# Mutating a minibinder against DNA polymerase III subunit tau

The target is bacterial DNA polymerase III subunit tau.

Target sequence: MRGAGSTPYRLGRGCTRLWLVPFEAIFGQAAAVGTLEQMLRAGRVHHALRFEGIEGVGKEMAAMAFAQALVCTAGNPTGCGGCSACERAVTMGEGVPSVPLHPDVIFVERGLYPPEVLGRTRPEAQELSVDQIRTVVLERAAFPPHEGKARIYIVRRAEELSISAANALLKTLEEPGRNTYFVLLVSRPARLLSTIRSRTLRVRFAPLGDDVLRKILASHGISSEEVERVIPLCAGSATAALELADAHASEQREAFVRQALEALQSKDSAAALAFADSQGRDKAVVRLHLGALAVHFARQAREAVLRQELSARQFALRHELVLQAISDVERNASPVLAIENMMLRLRAETG

Starting binder: MSKKEEKNEITREDIKQFLEYQAKNERLLSKVLINDAVEEMKDFLKESKEYIDEELEDYPELRKLFMSSFEEYKELYDKVIKLNKKRKKLQ

Predicted complex (target, then binder):
């Protein structure tokens, strides 16, 4: 049994109590995890690894677990999960860019860093630029790891490296500094430049099995009925499964919109309160439902503009009232009260 | 797959950026309808055109998608201004 009675770890800012190491949180990748753990226990870690697999199968989680193990100060070859280095390796900072708190665990990704940090005037649009490689990777090469154990570059969506960026990285991939490691995450290996592929050791991440997908989807609060509907459609990707469940939640959002509109059209003013009372208290769900209502009114405003109808402004006002309700929920107002207030104001704007 | 073909592909991140662009336009359309926010509209249209012309220069399929939406919203903004003038005359 995984972690004998332990609660599944869920990332929370400032979480200081960990009995779950990230490798234990990776489901359905026994071969990949085993390979990484064997490298770590043997003390013979290849300097440049390429994690290959479809999107949403645990590659980034495995990279974070691997980085944690390399920076661990407590002598655990696979990471203790409890020391300051272990905690900071898997904790994302709140700043811009949002990167791990550990200074030796370094993300590289198209568009991650503001353009001014990279000496650019414009954001990276389509490719991971040579400017990022120079600023983030190559400038650090002159110095040892900040905390002395290891430095790990996690290159997300490495197939997006420009030719110039890939060429700038080649020497470092061939001749890394002491205690320097690269983990390249690749979802589309055919798009990865062959010069990078030839210099990295492949670690294969398989599509997830149905039982693993059930566990992951259940951990995200998705009903058993929806889980069973989605699993055959997702081709072993947890990300695809979660997106398909979100598409079904889109139908629920459409039902919310229909019910709200029916309550607004009712002659009984109490219908608006009854509608609000029938809604759940889940802030995230309510926010998504309100978002759908906002889109509905925005579309009506656009259509009225095309027809040059004076009603366009009324729909724009309704759109803004829904946006205000969303803001109220985000500021921790009761979802039921936010919906009630919104509905009363929407009825007052009728006509 | 050639590099040219890869730059012609529209990725999931590209679709996300495009949807964010459209959402910004929808919010701005409402602001112009409500508050006659013409200067904010002009600034956003200028920034959008510069992005399309400069950052999307090397991505022809993505550029076509953004440009098509840009032109549609530009026409919608013109119609909003016209409608606002009509509304003000009836007050």
């Amino acid at each position: 049994m995984r972690g004998a009675g332990s609660t599944p770890y869920r990332l929370g800012r400032g979480c200081t109590r960990l009995w779950l190491v990230p490798f234990e949180a990776i489901f359905g990748q026994a071969a990949a995890v085993g390979t990484l753990e064997q490298m770590l226990r043997a003390g013979r870690v290849h300097h440049a690894l390429r994690f290959e697999g479809i999107e949403g199968v645990g590659k980034e989680m495995a990279a974070m677990a691997f980085a944690q193990a390399l920076v661990c100060t407590a002598g655990n070859p696979t990471g203790c999960g409890g020391c300051s280095a272990c905690e900071r390796a898997v904790t994302m900072g709140e700043g811009v860019p949002s990167v791990p708190l550990h200074p030796d665990v370094i993300f590289v990704e198209r568009g991650l860093y503001p353009p001014e940090v990279l000496g650019r005037t414009r954001p990276e649009a389509q490719e991971l630029s040579v400017d990022q490689i120079r600023t983030v990777v190559l400038e650090r090469a002159a110095f040892p790891p900040h905390e002395g154990k290891a430095r790990i570059y996690i290159v997300r969506r490495a197939e997006e490296l420009s030719i110039s960026a890939a060429n700038a990285l080649l020497k470092t991939l061939e001749e890394p500094g002491r205690n320097t490691y690269f983990v390249l995450l690749v979802s589309r290996p055919a798009r990865l430049l062959s010069t990078i592929r030839s210099r990295t050791l492949r670690v294969r991440f398989a599509p997830l099995g149905d039982d693993v997908l059930r566990k992951i989807l259940a951990s995200h609060g998705i009903s058993s009925e929806e889980v069973e509907r989605v699993i055959p459609l997702c081709a072993g990707s947890a990300t695809a499964a979660l997106e398909l469940a979100d598409a079904h939640a889109s139908e629920q959002r459409e039902a919310f919109v229909r019910q709200a509109l029916e309550a607004l059209q009712s002659k009984d003013s109490a219908a608006a309160l009854a509608f609000a009372d029938s809604q759940g208290r889940d802030k995230a769900v309510v926010r998504l439902h309100l978002g759908a209502l906002a889109v509905h009114f925005a579309r009506q405003a656009r259509e009225a503009v095309l027809r040059q109808e004076l009603s366009a402004r009324q729909f724009a006002l309704r759109h803004e009232l829904v946006l205000q309700a969303i803001s109220d929920v985000e500021r921790n107002a009761s979802p039921v009260l936010a919906i009630e207030n919104m509905m009363l104001r929407l009825r007052a704007e009728t006509g | 797959m050639s590099k040219k073909e890869e730059k012609n592909e529209i990725t999931r991140e590209d679709i996300k950026q495009f949807l964010e662009y459209q959402a910004k336009n929808e919010r701005l359309l409402s602001k112009v309808l409500i508050n006659d926010a013409v200067e904010e509209m002009k600034d956003f249209l200028k920034e959008s055109k510069e992005y399309i012309d400069e950052e999307l220069e090397d991505y022809p399929e993505l550029r076509k998608l953004f440009m098509s939406s840009f032109e549609e919203y530009k026409e919608l903004y013109d119609k909003v201004i016209k409608l606002n003038k009509k509304r003000k005359k009836l007050q």

All structures and binding effects described here come from computer prediction rather than laboratory measurement.

## Round 1: D14L

Q: The starting binder is the current lead, and its D14, in helix 2, has no steady contact with the target. Is predicted binding lost with D14L?

A: Yes, predicted binding declines sharply, and the mutation is dropped. The variant cannot be placed on the target with confidence, a result the contacts do not explain.

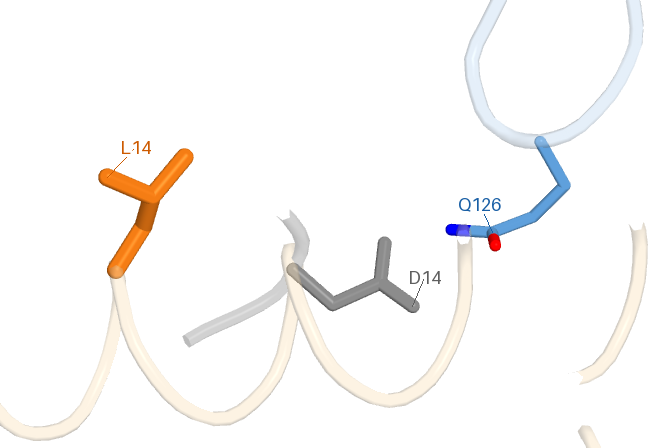
Overlay of D14L, with the old side chain in gray, the new one in orange and target Q126 in blue. Only one of the repeated predictions is pictured each time, with dashes for its possible hydrogen bonds; the discussion ignores those that don't recur across predictions.

## Round 2: K3E+E26D+E55L

Q: Binder K3 in helix 1 rests against target I163, binder E26 in helix 2 forms a salt bridge with target R302, and binder E55 in helix 3 grazes target R122. Is predicted binding gained or reduced with K3E+E26D+E55L?

A: Greatly reduced in the prediction, so the current lead stays. No reliable bound arrangement emerges. The mutations reverse a charge, shorten an acidic side chain and replace another acid with a hydrophobic group, and their effects cannot be separated here.

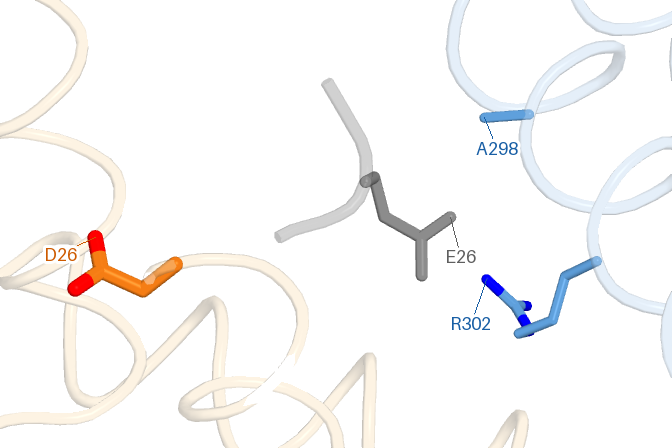
Overlay of E26D with target A298 and R302.

## Round 3: L62F

Q: Binder L62 sits in helix 4, without a consistent partner on the target. Relative to the current lead, would L62F be expected to raise or lower binding?

A: Lower it, most likely by a lot, and L62 is kept. The modelled complex becomes uncertain. No lost contact accounts for this, though the larger ring might disturb the binder's own packing.

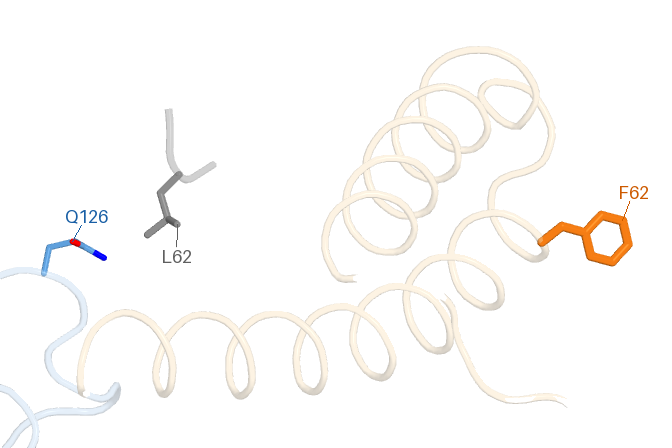
Overlay of L62F with target Q126.

## Round 4: K3Y+L33Q+K79L

Q: Consider K3Y+L33Q+K79L. Binder K3 touches target I163, and binder L33 in helix 2 nestles against target V305, A312 and A316. In helix 4, binder K79 leans on target L306 and makes a backbone hydrogen bond with target Q308. Does the set raise, lower or preserve predicted binding?

A: It lowers predicted binding steeply and is set aside. The variant has no dependable placement. Putting polar glutamine against a nonpolar patch is a plausible cost, but the other mutations may contribute.

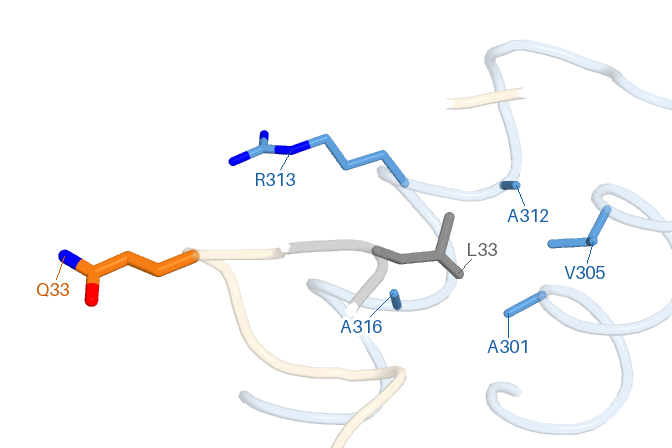
Overlay of L33Q with target A301, V305, A312, R313 and A316.

## Round 5: E6Q+E26Y+I34Y

Q: Binder E6 in helix 1 has no regular target contact, while binder E26 pairs with target R302. Binder I34 in helix 2 lies against target A316, L317 and E320, with a backbone hydrogen bond to target R313. Does E6Q+E26Y+I34Y strengthen the binder's predicted hold?

A: No, predicted binding gets much weaker, and the current lead stands. The binder's position is left unresolved. Tyrosine cannot form the salt bridge at position 26 and may be too bulky at 34, although neither effect is isolated.

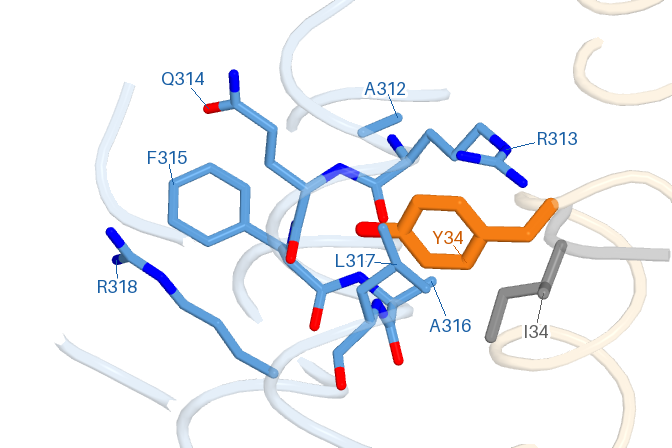
Overlay of I34Y with target residues including R313, A316 and L317.

## Round 6: L33W

Q: Binder L33 occupies the patch formed by target V305, A312 and A316. Is predicted binding lost with L33W?

A: Yes, computed binding falls a long way, so leucine stays. No convincing complex forms in the model. Tryptophan is also hydrophobic, which suggests that size and shape matter here: its broad rings may hold the helices apart.

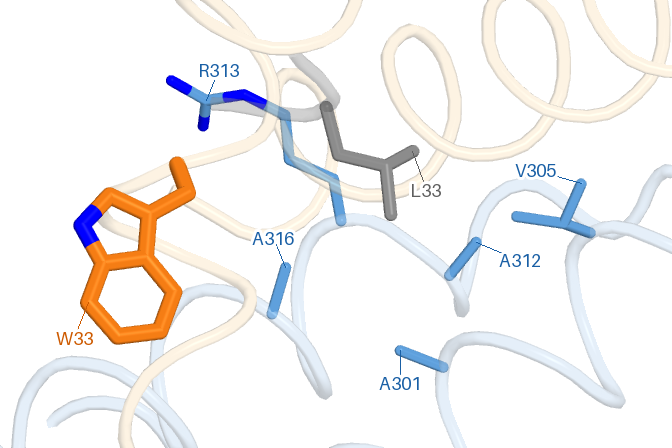
Overlay of L33W with target A301, V305, A312, R313 and A316.

## Round 7: Q17D+I34D+L83Y

Q: Binder Q17 in helix 2 lacks a steady target partner, and binder I34 covers target A316, L317 and E320. Binder L83 in helix 4 meets target V305, Q308, E309 and L310. Is predicted binding gained or reduced with Q17D+I34D+L83Y?

A: Heavily reduced, according to the model, and none of these mutations is kept. How the variant would dock is unclear. Aspartate at 34 could lose nonpolar packing and repel target E320, but it cannot be singled out from its companions.

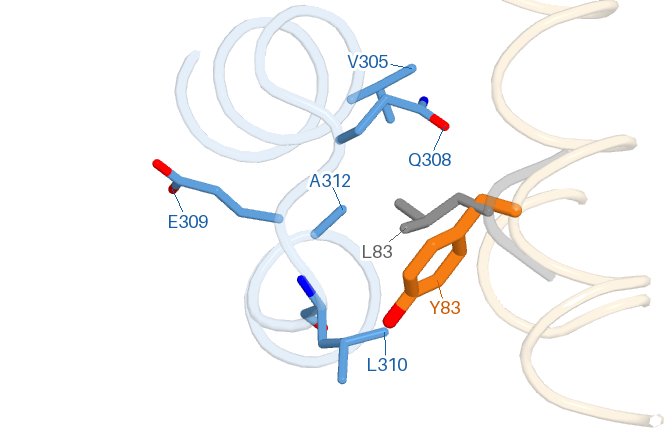
Overlay of L83Y with target V305, Q308, E309, L310 and A312.

## Round 8: E9I

Q: Binder E9 lies in a loop and makes no lasting target contact. Relative to the current lead, would E9I be expected to raise or lower binding?

A: Lower it substantially, the prediction says, so E9 remains. The model finds no secure position for the binder, and the contacts offer no reason why.

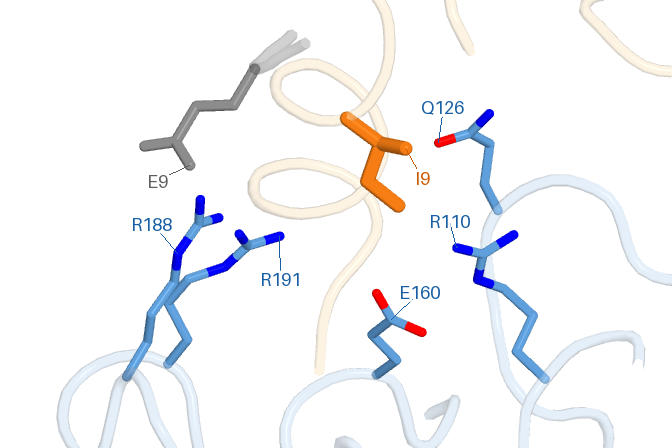
Overlay of E9I with target R110, Q126, E160, R188 and R191.

## Round 9: E26G

Q: Consider E26G, at the binder glutamate that forms a salt bridge with target R302. Does it raise, lower or preserve predicted binding?

A: It lowers predicted binding severely and is discarded. There is no trustworthy interface to inspect. Glycine removes the negative charge and tends to destabilize helices, so either effect could be responsible.

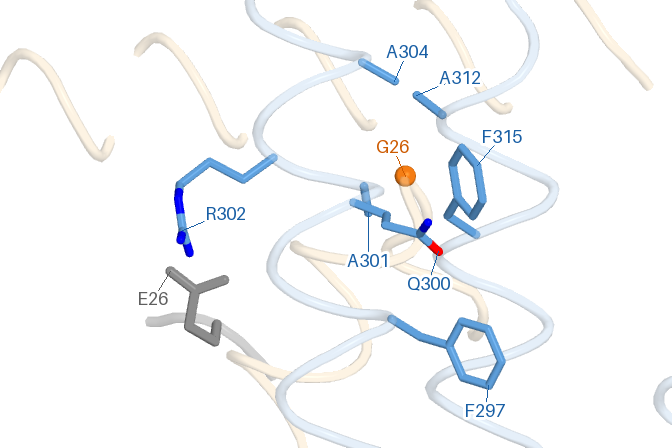
Overlay of E26G with target residues including F297, A301 and R302.

## Round 10: E26D+D43E+E61N

Q: Binder E26 pairs with target R302, while binder D43 in helix 3 and E61 in helix 4 have no consistent target contacts. Does E26D+D43E+E61N strengthen the binder's predicted hold?

A: Yes, it strengthens predicted binding, and this variant becomes the current lead. Binder D26 keeps the salt bridge and also touches target A298, while binder E43 and N61 still have no steady partners on the target. The binder shifts, bringing its Y73 against target R302 and its L76 against target V305, as its L83 loses touch with that valine.

The shorter acid may permit a closer fit, but no mutation can take the credit alone. E26D was also part of the poorly ranked set in round 2, so the accompanying mutations appear to matter.

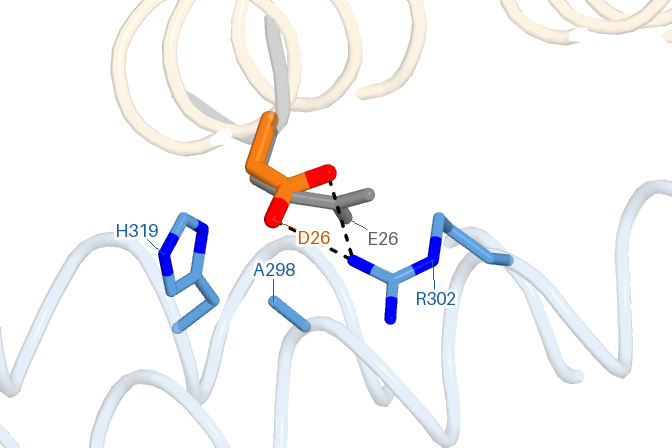
Overlay of E26D with target A298, R302 and H319.

## Round 11: R12V+F44L+R87M

Q: In the current lead, binder R12 in helix 2 and F44 in helix 3 do not steadily engage the target. Binder R87 in helix 4 lies against target R313, placing like charges close together. Is predicted binding lost with R12V+F44L+R87M?

A: Yes, predicted binding drops dramatically, and the set is left behind. The docking becomes unreliable. Methionine should remove the repulsion, but any benefit may be outweighed by altered packing there or by the other mutations.

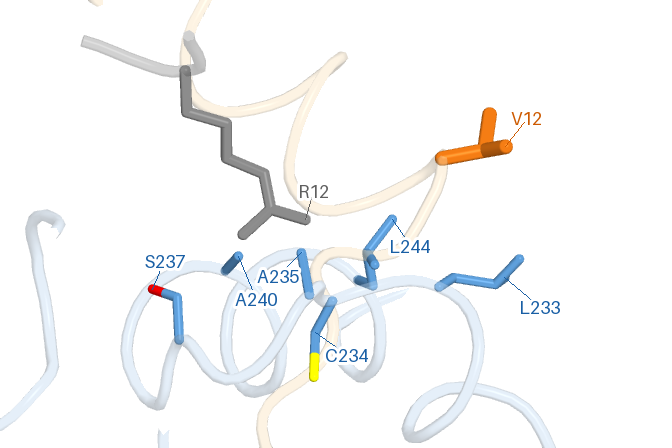
Overlay of R12V with target residues including L233, A240 and L244.

## Round 12: E13K+K79E+V80L

Q: Binder E13 in helix 2 has no regular target partner. In helix 4, binder K79 now rests on target Q308, and binder V80 on target V305. Is predicted binding gained or reduced with E13K+K79E+V80L?

A: Reduced by a wide margin in the model, leaving the current lead in place. No clear binding mode appears. Leucine might crowd target V305, or the charge reversals might upset the binder's electrostatics.

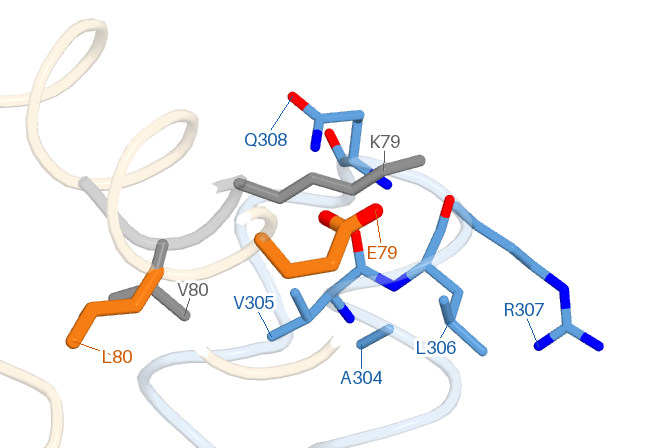
Overlay of K79E+V80L with target A304, V305, L306, R307 and Q308.

## Round 13: R27V+E40D+F44H

Q: Binder R27 in helix 2 lies along target L323, while binder E40 and F44 in helix 3 make no stable target contact. Relative to the current lead, would R27V+E40D+F44H be expected to raise or lower binding?

A: Lower it, with a large predicted loss, so nothing carries forward. The binder's placement is doubtful. Valine may not reach target L323, and histidine at 44 might weaken the binder's fold, but neither is tested alone.

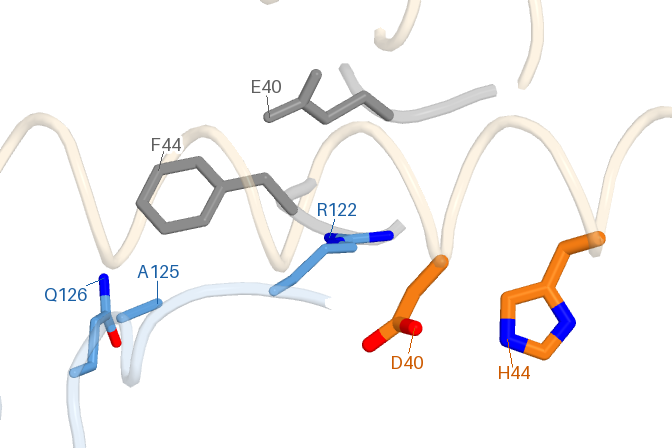
Overlay of E40D+F44H with target R122, A125 and Q126.

## Round 14: D26L+I34Y+V80L

Q: Consider D26L+I34Y+V80L. Binder D26 touches target A298 and pairs with target R302, binder I34 meets target R313, A316, L317 and E320, and binder V80 contacts target V305. Does the set raise, lower or preserve predicted binding?

A: It lowers predicted binding greatly, and the current lead is retained. The model settles on no credible complex. Removing the acid at 26 is a likely cost, consistent with round 9. I34Y and V80L each appeared in an earlier unfavorable set, though never alone.

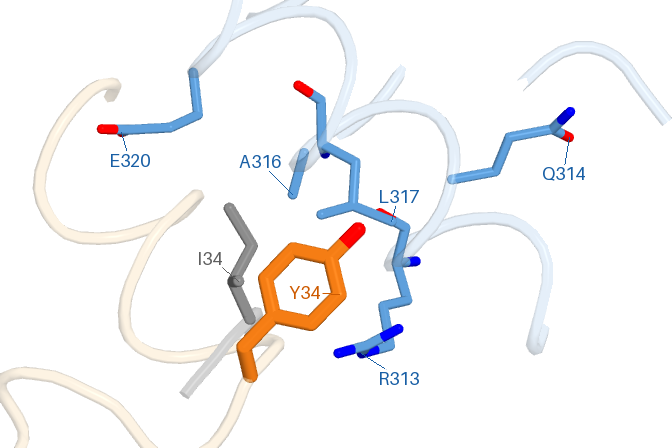
Overlay of I34Y with target R313, Q314, A316, L317 and E320.

## Round 15: Y59P

Q: Binder Y59 sits in a loop with no persistent target contact. Does Y59P strengthen the binder's predicted hold?

A: No, predicted binding gets far weaker, and tyrosine stays. The bound position becomes uncertain. The contacts do not explain this, though proline could distort the turn between binder helices 3 and 4.

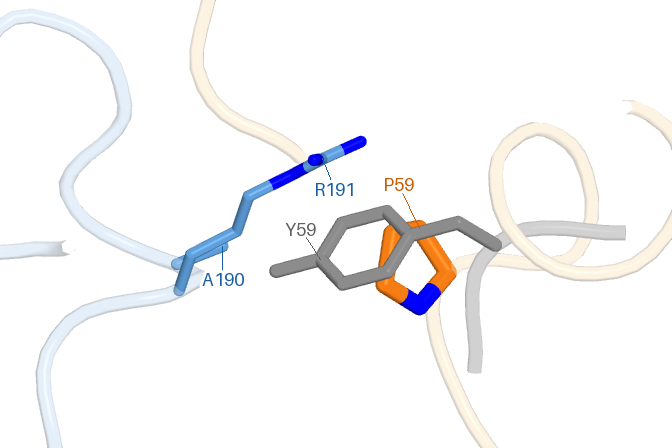
Overlay of Y59P with target A190 and R191.

## Round 16: Y73W

Q: Binder Y73 in helix 4 presses against target R302 and forms a hydrogen bond with it. Is predicted binding lost with Y73W?

A: No, predicted binding is gained, and Y73W joins the current lead. Binder W73 still lies against target R302, though without the hydrogen bond. The binder shifts so that its L29 also meets that arginine and its L83 regains target V305. Tryptophan's broad, electron-rich face suits a positively charged side chain, which, with the adjusted fit, may more than repay the lost bond.

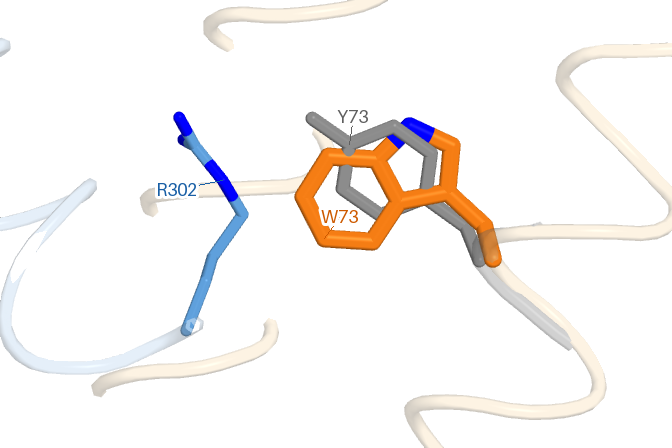
Overlay of Y73W with target R302.

## What this target wants from a binder

The best design of the series carries E26D+D43E+E61N+Y73W and is predicted to bind far better than the start.

Final binder: MSKKEEKNEITREDIKQFLEYQAKNDRLLSKVLINDAVEEMKEFLKESKEYIDEELEDYPNLRKLFMSSFEEWKELYDKVIKLNKKRKKLQ

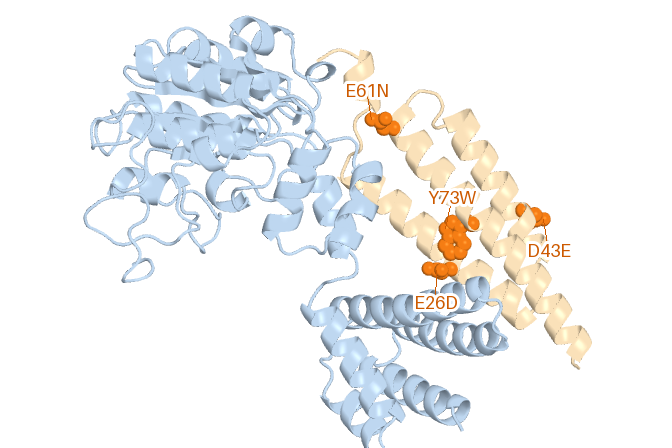
The whole final complex, with the target in pale blue, the binder in pale orange and side chains that differ from the start as orange spheres.

The predictions favor laying binder helices 2 and 4 across the mostly helical target surface from A298 to L323. Around target R302, they favor an acid at binder position 26, aspartate in the best design, supported by leucine at 29 and tryptophan at 73. Only the tryptophan's predicted benefit is isolated by a single mutation.

Next to this, the favored design uses aliphatic side chains. Binder L33, L76, V80 and L83 surround target V305, while binder I34 covers target A316 and L317. Binder S30 adds a hydrogen bond to target H319, and binder K79 a backbone hydrogen bond to target Q308. The long side chains of binder R27 and R87 reach target L323 and L310, respectively.

The predictions argue against glycine at binder position 26 and tryptophan at 33. More tentatively, since the evidence comes from combined mutations, they disfavor other uncharged residues at 26 and polar or bulkier replacements at 33, 34, 80 and 83. Positions without target contacts also call for care: D14L, L62F, E9I and Y59P each sharply reduce predicted binding on their own.